# Mutating an antibody Fv against a Crossiella phage tail assembly protein

The starting design is an antibody Fv that sits on a largely helical surface of a phage tail assembly protein from an unclassified Crossiella. Every structure and binding effect described here is predicted by computation, not measured.

Target sequence: MTSFTLADLHAEMERQFGDFTYTTEAGPVRLRAVLRLPEADRSKVEQLLSSLDGSTTRTTNDTMAVMRHVLCLCADQPDRLFTELDAQPEAAALVLVLFQRWAEHTQPGEASRSAS

Starting design: VH: EVQLQQSGPELVQPGASVKISCKTSGYTSLLNFYHWVKQSHGKSLEWIGGIMLLLGVPSYKQSFKDKATLTVDKSSSTAYMELNSLTSEDSAVYYCATNRLLYWGQGTLVTVSA VL: DILLTQSPAILSVSPGERVSFSCRASQSVNNDLHWFQQRINGSPRLLIEYATRLISGIPSRFSGSGSGTDFTLTINSVESEDIADYYCQQGYLLPKTFGSGTKLEIK

Modelled complex:
Amino acid sequence: MTSFTLADLHAEMERQFGDFTYTTEAGPVRLRAVLRLPEADRSKVEQLLSSLDGSTTRTTNDTMAVMRHVLCLCADQPDRLFTELDAQPEAAALVLVLFQRWAEHTQPGEASRSAS
Amino acid sequence: EVQLQQSGPELVQPGASVKISCKTSGYTSLLNFYHWVKQSHGKSLEWIGGIMLLLGVPSYKQSFKDKATLTVDKSSSTAYMELNSLTSEDSAVYYCATNRLLYWGQGTLVTVSA
Amino acid sequence: DILLTQSPAILSVSPGERVSFSCRASQSVNNDLHWFQQRINGSPRLLIEYATRLISGIPSRFSGSGSGTDFTLTINSVESEDIADYYCQQGYLLPKTFGSGTKLEIK
Repeated sequence: MTSFTLADLHAEMERQFGDFTYTTEAGPVRLRAVLRLPEADRSKVEQLLSSLDGSTTRTTNDTMAVMRHVLCLCADQPDRLFTELDAQPEAAALVLVLFQRWAEHTQPGEASRSAS
Repeated sequence: EVQLQQSGPELVQPGASVKISCKTSGYTSLLNFYHWVKQSHGKSLEWIGGIMLLLGVPSYKQSFKDKATLTVDKSSSTAYMELNSLTSEDSAVYYCATNRLLYWGQGTLVTVSA
Repeated sequence: DILLTQSPAILSVSPGERVSFSCRASQSVNNDLHWFQQRINGSPRLLIEYATRLISGIPSRFSGSGSGTDFTLTINSVESEDIADYYCQQGYLLPKTFGSGTKLEIK
């Protein structure tokens, strides 16, 4: 007889909304899927992304600031992450690459049900 | 459910170009990543490239860099792949797929007539 | 480019049998190895991601194992609906690459 517990719910969540792990010299950083964030953080991510929506002309600094902020909200260890990345002269390019890999691996391509 | 609707089959002559569309039928996040995959008849799958809706910056397998052009239209949540200078070797089914290759379109058959 | 070698090209088994699919990478892909099913006239369907993670909605008779260079997809009791081609795919390094596939036939 199958029972469904909180642990079972967590296991199913892990299967559907797996995290992305980036390993720094100081240890791993888990970058969470947006749906796994607390509601306030998820709402902030949506707000940040919508600030870029519909515009084809934004400064590189505006886009970079949004990507960094989103990664900061998704990371379980944001200080560890940015300590390593910002030590690199190529930090902007690395943030771009990391953001794309994170989105590719953690977001289902909007496996969302209807947008209701 | 997310569904990816691709444009219909193409029958074209050598040297022509085609543009294939891939449209998300449900709500679409700017974090959506669209991958394109080629499958020649009776053969394995070959990744062509990918592009993120938000950033619009494509990446390509080197062999497709001069063959394919990936673009996105944020306002319609549609990804596009243009194939140029078609030859018989380009005859295949072309798929679009989302992040992690979790959801796939139905495929678009491109036939380059001799 | 990372080459994925699948063997054998064809597996022919009876219903209810356990079957295993082999995928060998030309270099380590850590756990970034995924398995797909493709039925005739169908689009590929993701079964297992990251070597062992069963995708929601995929029957529990499917499982994956391995890491590094040697990976296995297993169906512990084959059913007639499992007739398909099976592909492995790595996403560790770009370009993403797929194996040549193994066809599953059921007698």

Binder residues carry H: for the heavy chain or L: for the light chain, and target residues have no prefix. Numbering is sequential along each chain.

H:L30, H:L31, H:M52, H:L54 and H:L55 cover a mostly hydrophobic patch that includes L49, L52, M67, F99 and W102. H:F33 rests against Q100 and E104, and E104 also forms a hydrogen bond with H:H35 and a salt bridge with L:K96. CDR-H3 follows the helix end into the loop at Q107, while the light chain meets R101 and H105. Each mutant is made from and compared with the baseline, the best design so far.

## 1. H:L30F + L:D32R

H:L30 in CDR-H1 lies against L49 and D53, and L:D32 in CDR-L1 grazes R101 and H105. The mutant ranks far lower and is dropped. It cannot be placed reliably on the target, so crowding by the ring and repulsion between arginine and R101 are only possible explanations.

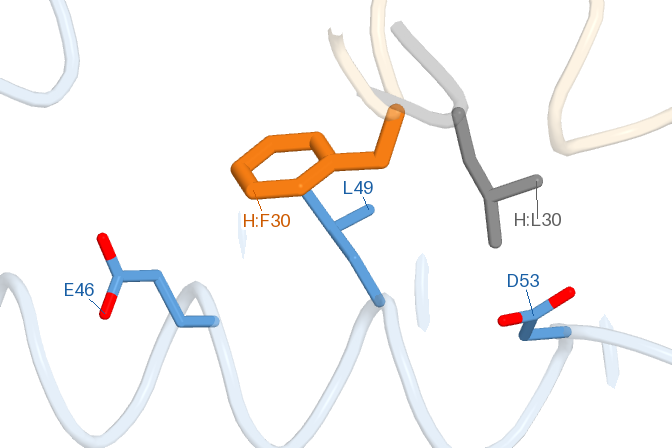
H:L30F beside E46, L49 and D53, with the old side chain gray, the new one orange and target residues blue. These views use one predicted model apiece and draw its polar contacts as dashes; only those that persist from model to model count as bonds in the text.

## 2. L:D32E + L:G91S

L:D32 only skims R101 and H105, while L:G91 in CDR-L3 hydrogen-bonds to R101 through its backbone. Computed binding goes up, and both mutations enter the baseline. L:E32 forms a salt bridge with R101, probably thanks to its extra methylene, and L:S91 keeps the backbone bond. H:R100 also gains a hydrogen bond to the H105 backbone, so the benefit cannot be assigned to one mutation or contact.

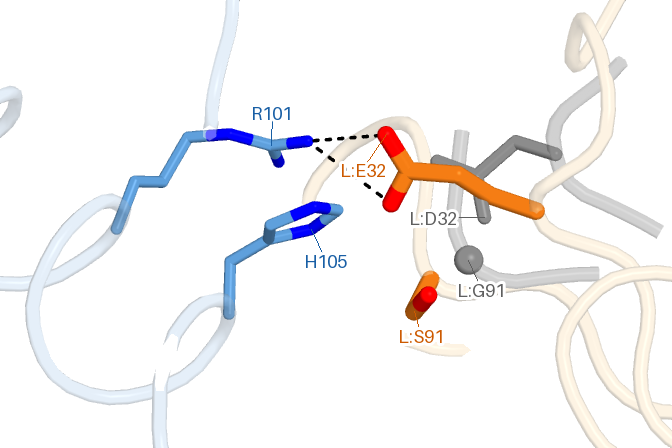
L:G91S and L:D32E with R101 and H105.

## 3. H:L55I + H:Y103G

In the baseline, H:L55 in CDR-H2 contacts F99 and Q100, and H:Y103 in CDR-H3 contacts E110. Predicted binding is essentially unchanged, and neither mutation is kept. H:I55 adds M67 and L96 to its contacts, whereas H:G103 has no lasting contact and L:S91 loses its bond to R101. Gains and losses may cancel, or both positions may be tolerant.

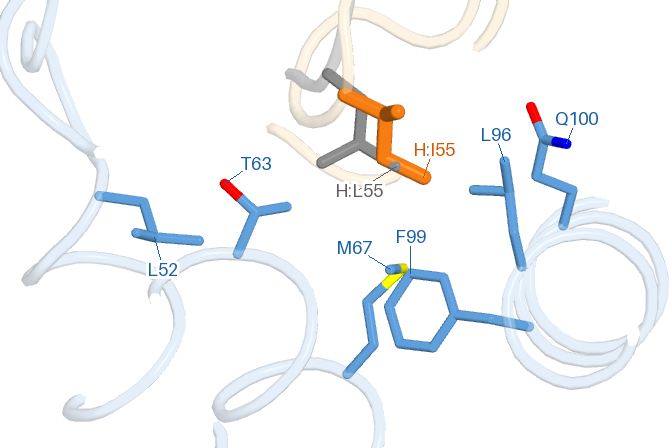
H:L55I among M67, L96, F99 and Q100.

## 4. H:L30I + H:N32D

H:L30 rests on D53, and nearby H:N32 has no persistent target contact. This mutant is a better predicted binder and becomes the baseline. H:I30 merely brushes L49 and H:D32 stays unengaged, so their own contacts do not explain the gain. A subtle resettling of CDR-H1 might: hydrogen bonds appear from H:S29 to Q107 and from L:E32 to H105, and H:L54 reaches D53.

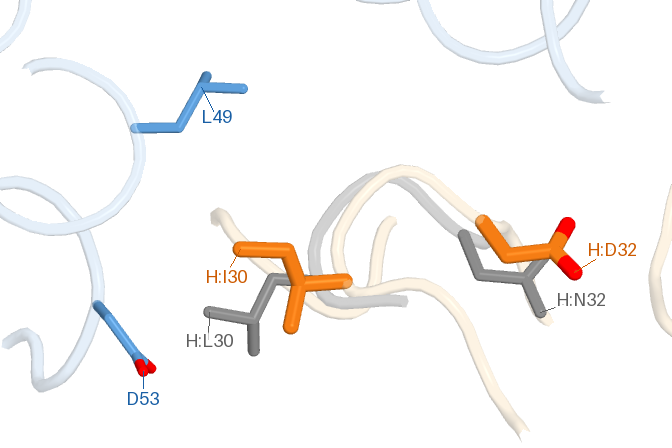
H:L30I and H:N32D with L49 and D53.

## 5. H:L31F + H:V57A

H:L31 nestles among L49, W102, A103 and Q107, while H:V57 in CDR-H2 grazes L96 and Q100. Computed binding goes down, and the baseline stands. H:F31 meets the same residues as leucine, and H:A57 only skims Q100. The bonds from H:S29 to Q107 and L:E32 to H105 give way to others from H:D32 and H:R100, suggesting that the interface adjusts to the ring at some cost.

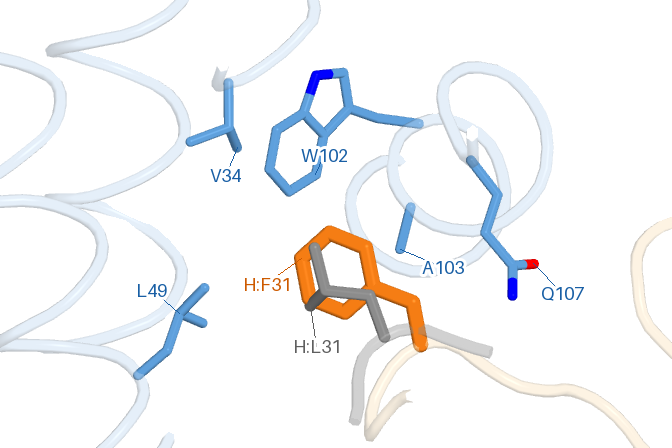
H:L31F among L49, W102, A103 and Q107.

## 6. H:L54P + H:R100K

H:L54 in CDR-H2 covers L52, D53 and F99. H:R100 in CDR-H3 lies against E104 and hydrogen-bonds to the backbones of E104 and Q107. The mutant is a much poorer predicted binder and is set aside. The Fv shifts, with H:K100 still engaging E104 and Q107 but H:P54 losing F99 and making only glancing contacts. Proline's short reach and constrained backbone make it the likelier cause.

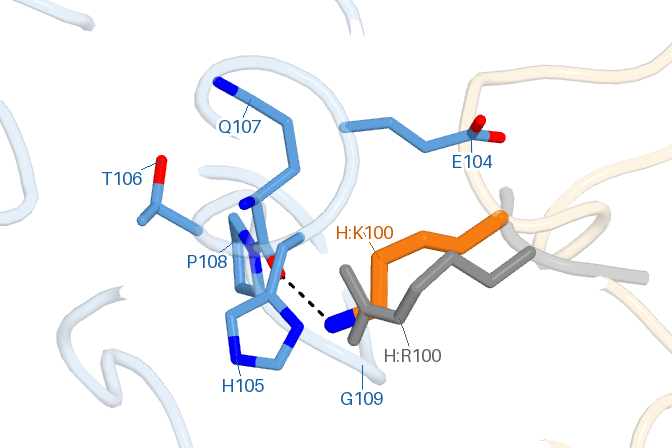
H:R100K beside the target segment from E104 to G109.

## 7. H:F33I + L:T52S

H:F33 in CDR-H1 spans Q100 and E104, whereas L:T52 in CDR-L2 has no regular target partner. The pair ranks far below the baseline and is discarded. H:I33 retains E104 but loses Q100, and L:S52 remains unengaged. A smaller, branched side chain probably cannot cover this helix face as the flat ring does.

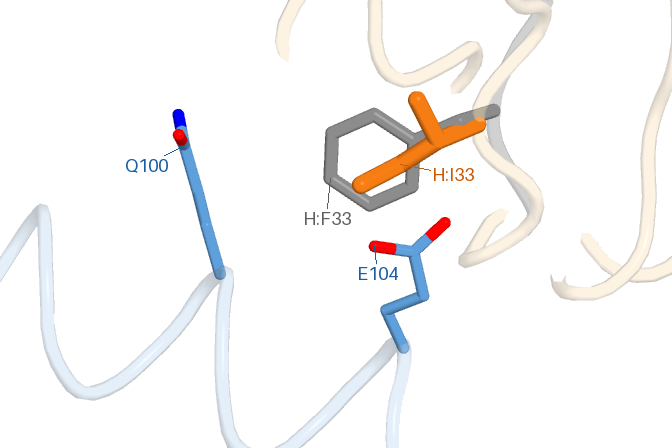
H:F33I with Q100 and E104.

## 8. H:F33Y + H:L54Y

Tyrosines replace H:F33, which contacts Q100 and E104, and H:L54, which contacts L52, D53 and F99. The result is a poorer predicted binder, so the baseline holds. H:Y33 keeps both partners, but H:Y54 moves to S50, the Fv shifts and H:L31 loses L49. The site occupied by H:L54 may not accommodate a large ring, although the hydroxyl on H:Y33 could also contribute.

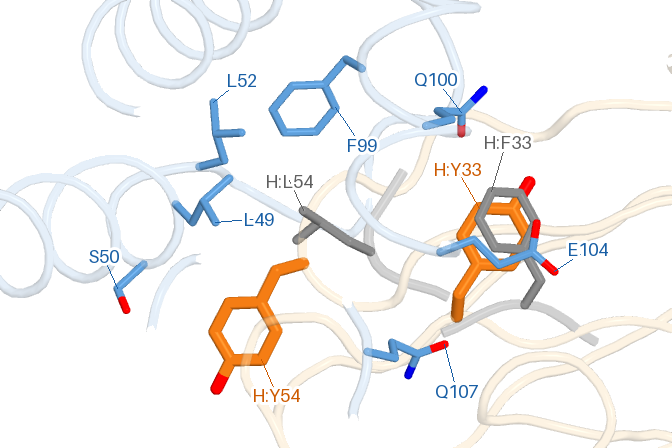
H:L54Y and H:F33Y with S50, L52, F99, Q100 and E104.

## 9. H:N99G + L:K96L

H:N99 in CDR-H3 lightly touches Q107 and P108, and L:K96 in CDR-L3 forms the salt bridge with E104. Computed binding falls sharply, and neither mutation is retained. No dependable binding arrangement emerges. Leucine cannot balance the charge of E104, and glycine may loosen CDR-H3, so either could be responsible.

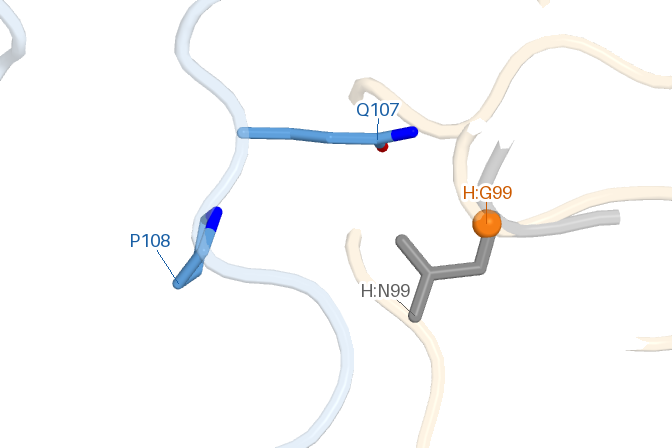
H:N99G near Q107 and P108.

## 10. H:F33Y + L:R53L

H:F33 sits against Q100 and E104, while L:R53 in CDR-L2 makes no sustained contact. This combination ranks far lower and is dropped. L:L53 picks up A111, but H:Y33 loses Q100, and the bonds from H:S29 to Q107 and L:E32 to H105 disappear. Both mutants containing H:Y33 fare poorly, which suggests, without isolating it, that the added hydroxyl is unfavorable.

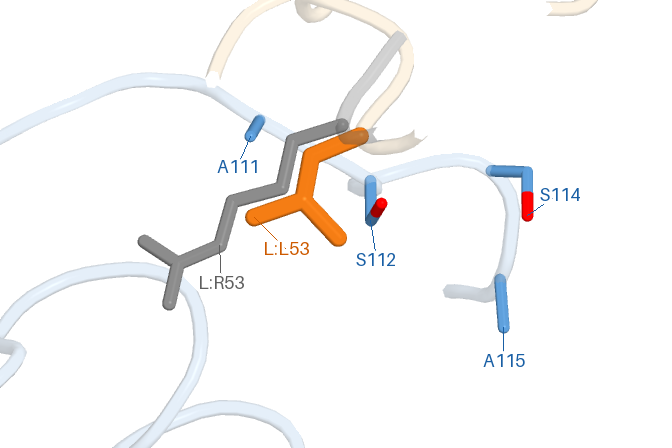
L:R53L near A111, S112, S114 and A115.

## 11. H:M52F + H:N99R

H:M52 in CDR-H2 contacts F99, and H:N99 just reaches Q107 and P108. The mutant ranks higher, and both mutations join the baseline. H:F52 spreads across F99, Q100 and A103, while H:R99 lies along Q107 and hydrogen-bonds to the P108 backbone. Broader coverage of the helix and a longer reach to the loop may both help, despite lost contacts from H:L55 to F99 and L:E32 to H105.

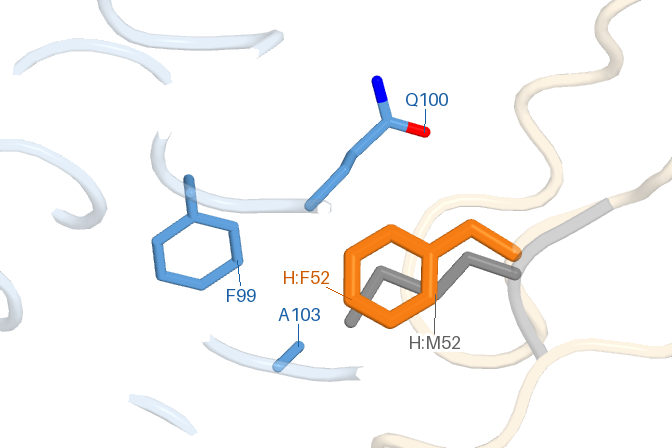
H:M52F with F99, Q100 and A103.

## 12. H:I30S + L:E32D

H:I30 now rests on D53, and L:E32 pairs with R101. Computed binding stays about level, and the baseline is retained. H:S30 only brushes D53, and the shorter L:D32 loses the salt bridge. Neither interaction therefore seems essential in this background.

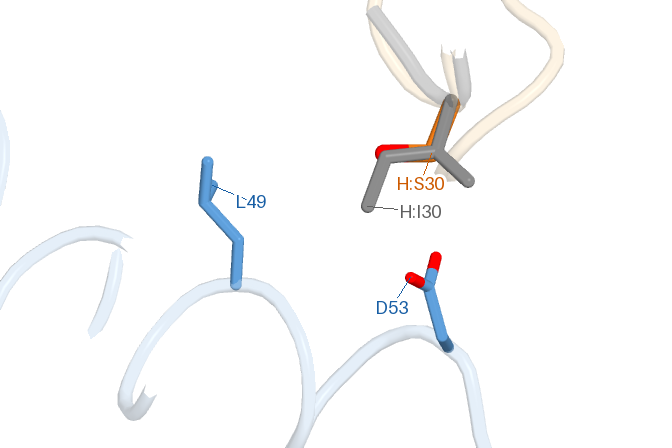
H:I30S beside L49 and D53.

## 13. H:F33L + L:E32F

These mutations replace the ring over Q100 and E104 and the acid paired with R101. The mutant is a far poorer predicted binder and is not kept. H:L33 loses Q100, L:F32 finds no stable partner, and H:R99 lets go of Q107 and P108. Since mutant 12 tolerates losing the salt bridge, the missing H:F33 ring or the bulk of L:F32 is the likelier cause.

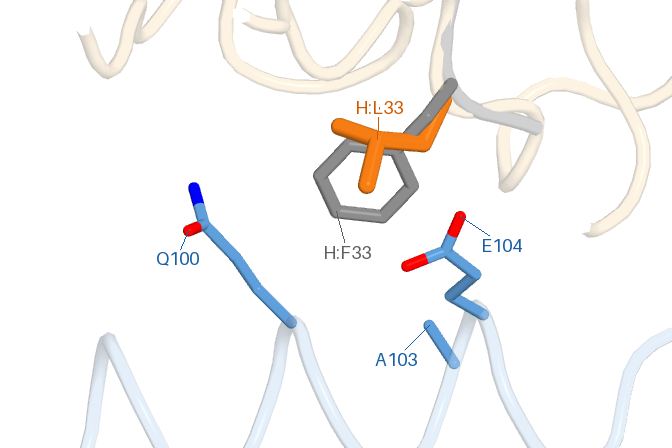
H:F33L with Q100, A103 and E104.

## 14. H:L31Y + H:D32Y

H:L31 occupies the site lined by L49, W102, A103 and Q107, and H:D32 grazes Q107. Computed binding drops steeply, leaving the baseline in place. H:Y31 trades W102 and A103 for P108 and G109, H:Y32 settles against Q107, and the Fv shifts. Tyrosine is probably too large or polar for the leucine's site, and a new salt bridge from H:R99 to E110 does not compensate.

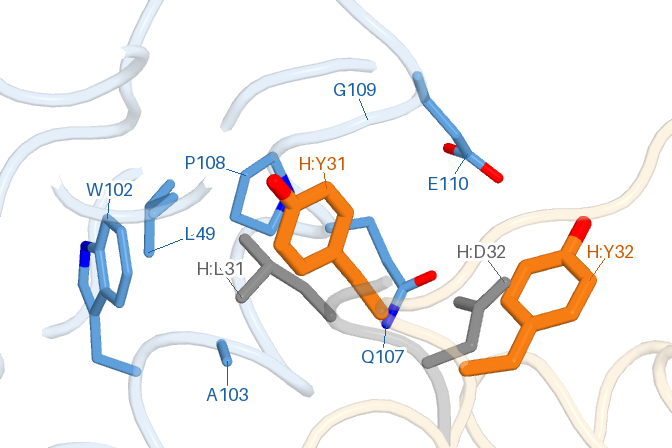
H:L31Y and H:D32Y with L49, W102, A103 and Q107 through E110.

## 15. H:I30N + H:F33K

H:I30 touches D53, and H:F33 covers Q100 and E104. The pair ranks much lower and is discarded. H:N30 makes no lasting contact, H:K33 keeps only E104 without forming a salt bridge, and both H:F52 and H:L54 lose F99. As serine appears tolerated in place of H:I30, exchanging the ring for a flexible, charged chain probably accounts for more of the loss.

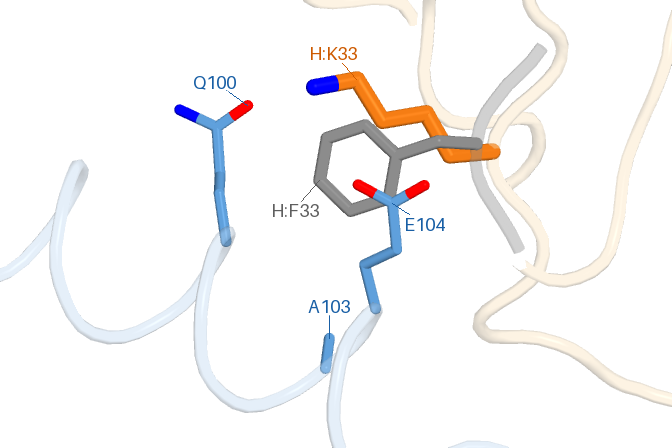
H:F33K with Q100, A103 and E104.

## 16. H:F52Y + L:E32Y

H:F52 lies across F99, Q100 and A103, and L:E32 forms its salt bridge with R101. Computed binding goes down markedly, and the baseline stands. The modelled complex is too uncertain to supply contacts. A hydroxyl may be costly against the hydrophobic patch, or a ring may fit poorly in place of L:E32, as mutant 13 also suggests.

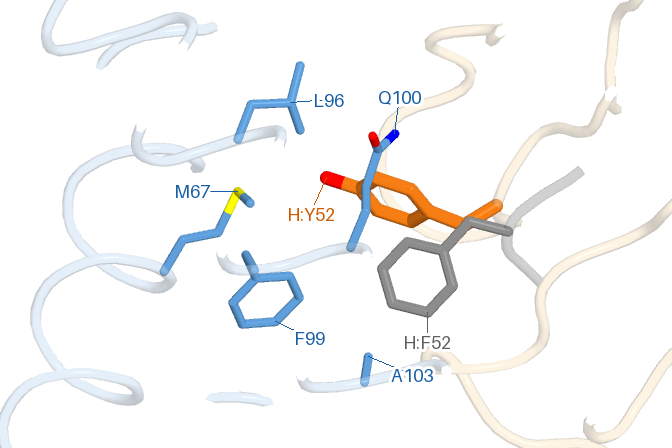
H:F52Y with M67, L96, F99, Q100 and A103.

## The final design and the target's preferences

The best design is mutant 11, a far better predicted binder than the start, with a confidently modelled interface. It carries H:L30I + H:N32D + H:M52F + H:N99R + L:D32E + L:G91S.

Final design: VH: EVQLQQSGPELVQPGASVKISCKTSGYTSILDFYHWVKQSHGKSLEWIGGIFLLLGVPSYKQSFKDKATLTVDKSSSTAYMELNSLTSEDSAVYYCATRRLLYWGQGTLVTVSA VL: DILLTQSPAILSVSPGERVSFSCRASQSVNNELHWFQQRINGSPRLLIEYATRLISGIPSRFSGSGSGTDFTLTINSVESEDIADYYCQQSYLLPKTFGSGTKLEIK

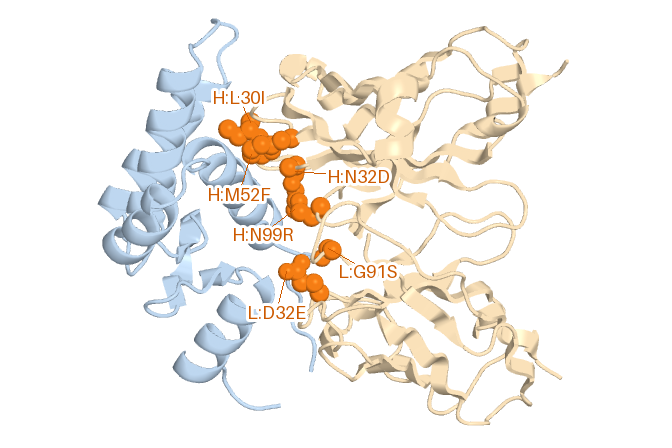
The whole final complex, with the target pale blue, the binder pale orange and side chains that differ from the start as orange spheres.

Because the mutations come in pairs, preferences at single positions are inferred. The predictions favor a closely fitted hydrophobic center, with leucines H:L31 against L49, W102 and A103 and H:L54 against L52 and F99. Beside them they favor plain aromatic rings: H:F33 over Q100 and E104, and H:F52 over F99, Q100 and A103.

Around this center, they favor polar partners for the target's charges and exposed backbone. H:H35 bonds to E104, H:S29 to Q107 and L:Y50 to H105, while the long arginines H:R99 and H:R100 reach the backbone where the helix ends. Framework residue H:K74 pairs with D53. R101 is met by the backbones of L:S91 and L:Y92 and by L:E32, whose salt bridge appears dispensable.

The predictions disfavor mutants that replace H:F33, even with tyrosine, put rings in place of H:L31, or exchange H:L54 for proline or tyrosine. They also weigh against arginine or aromatics in place of L:E32, and against removing the L:K96 charge while introducing H:G99.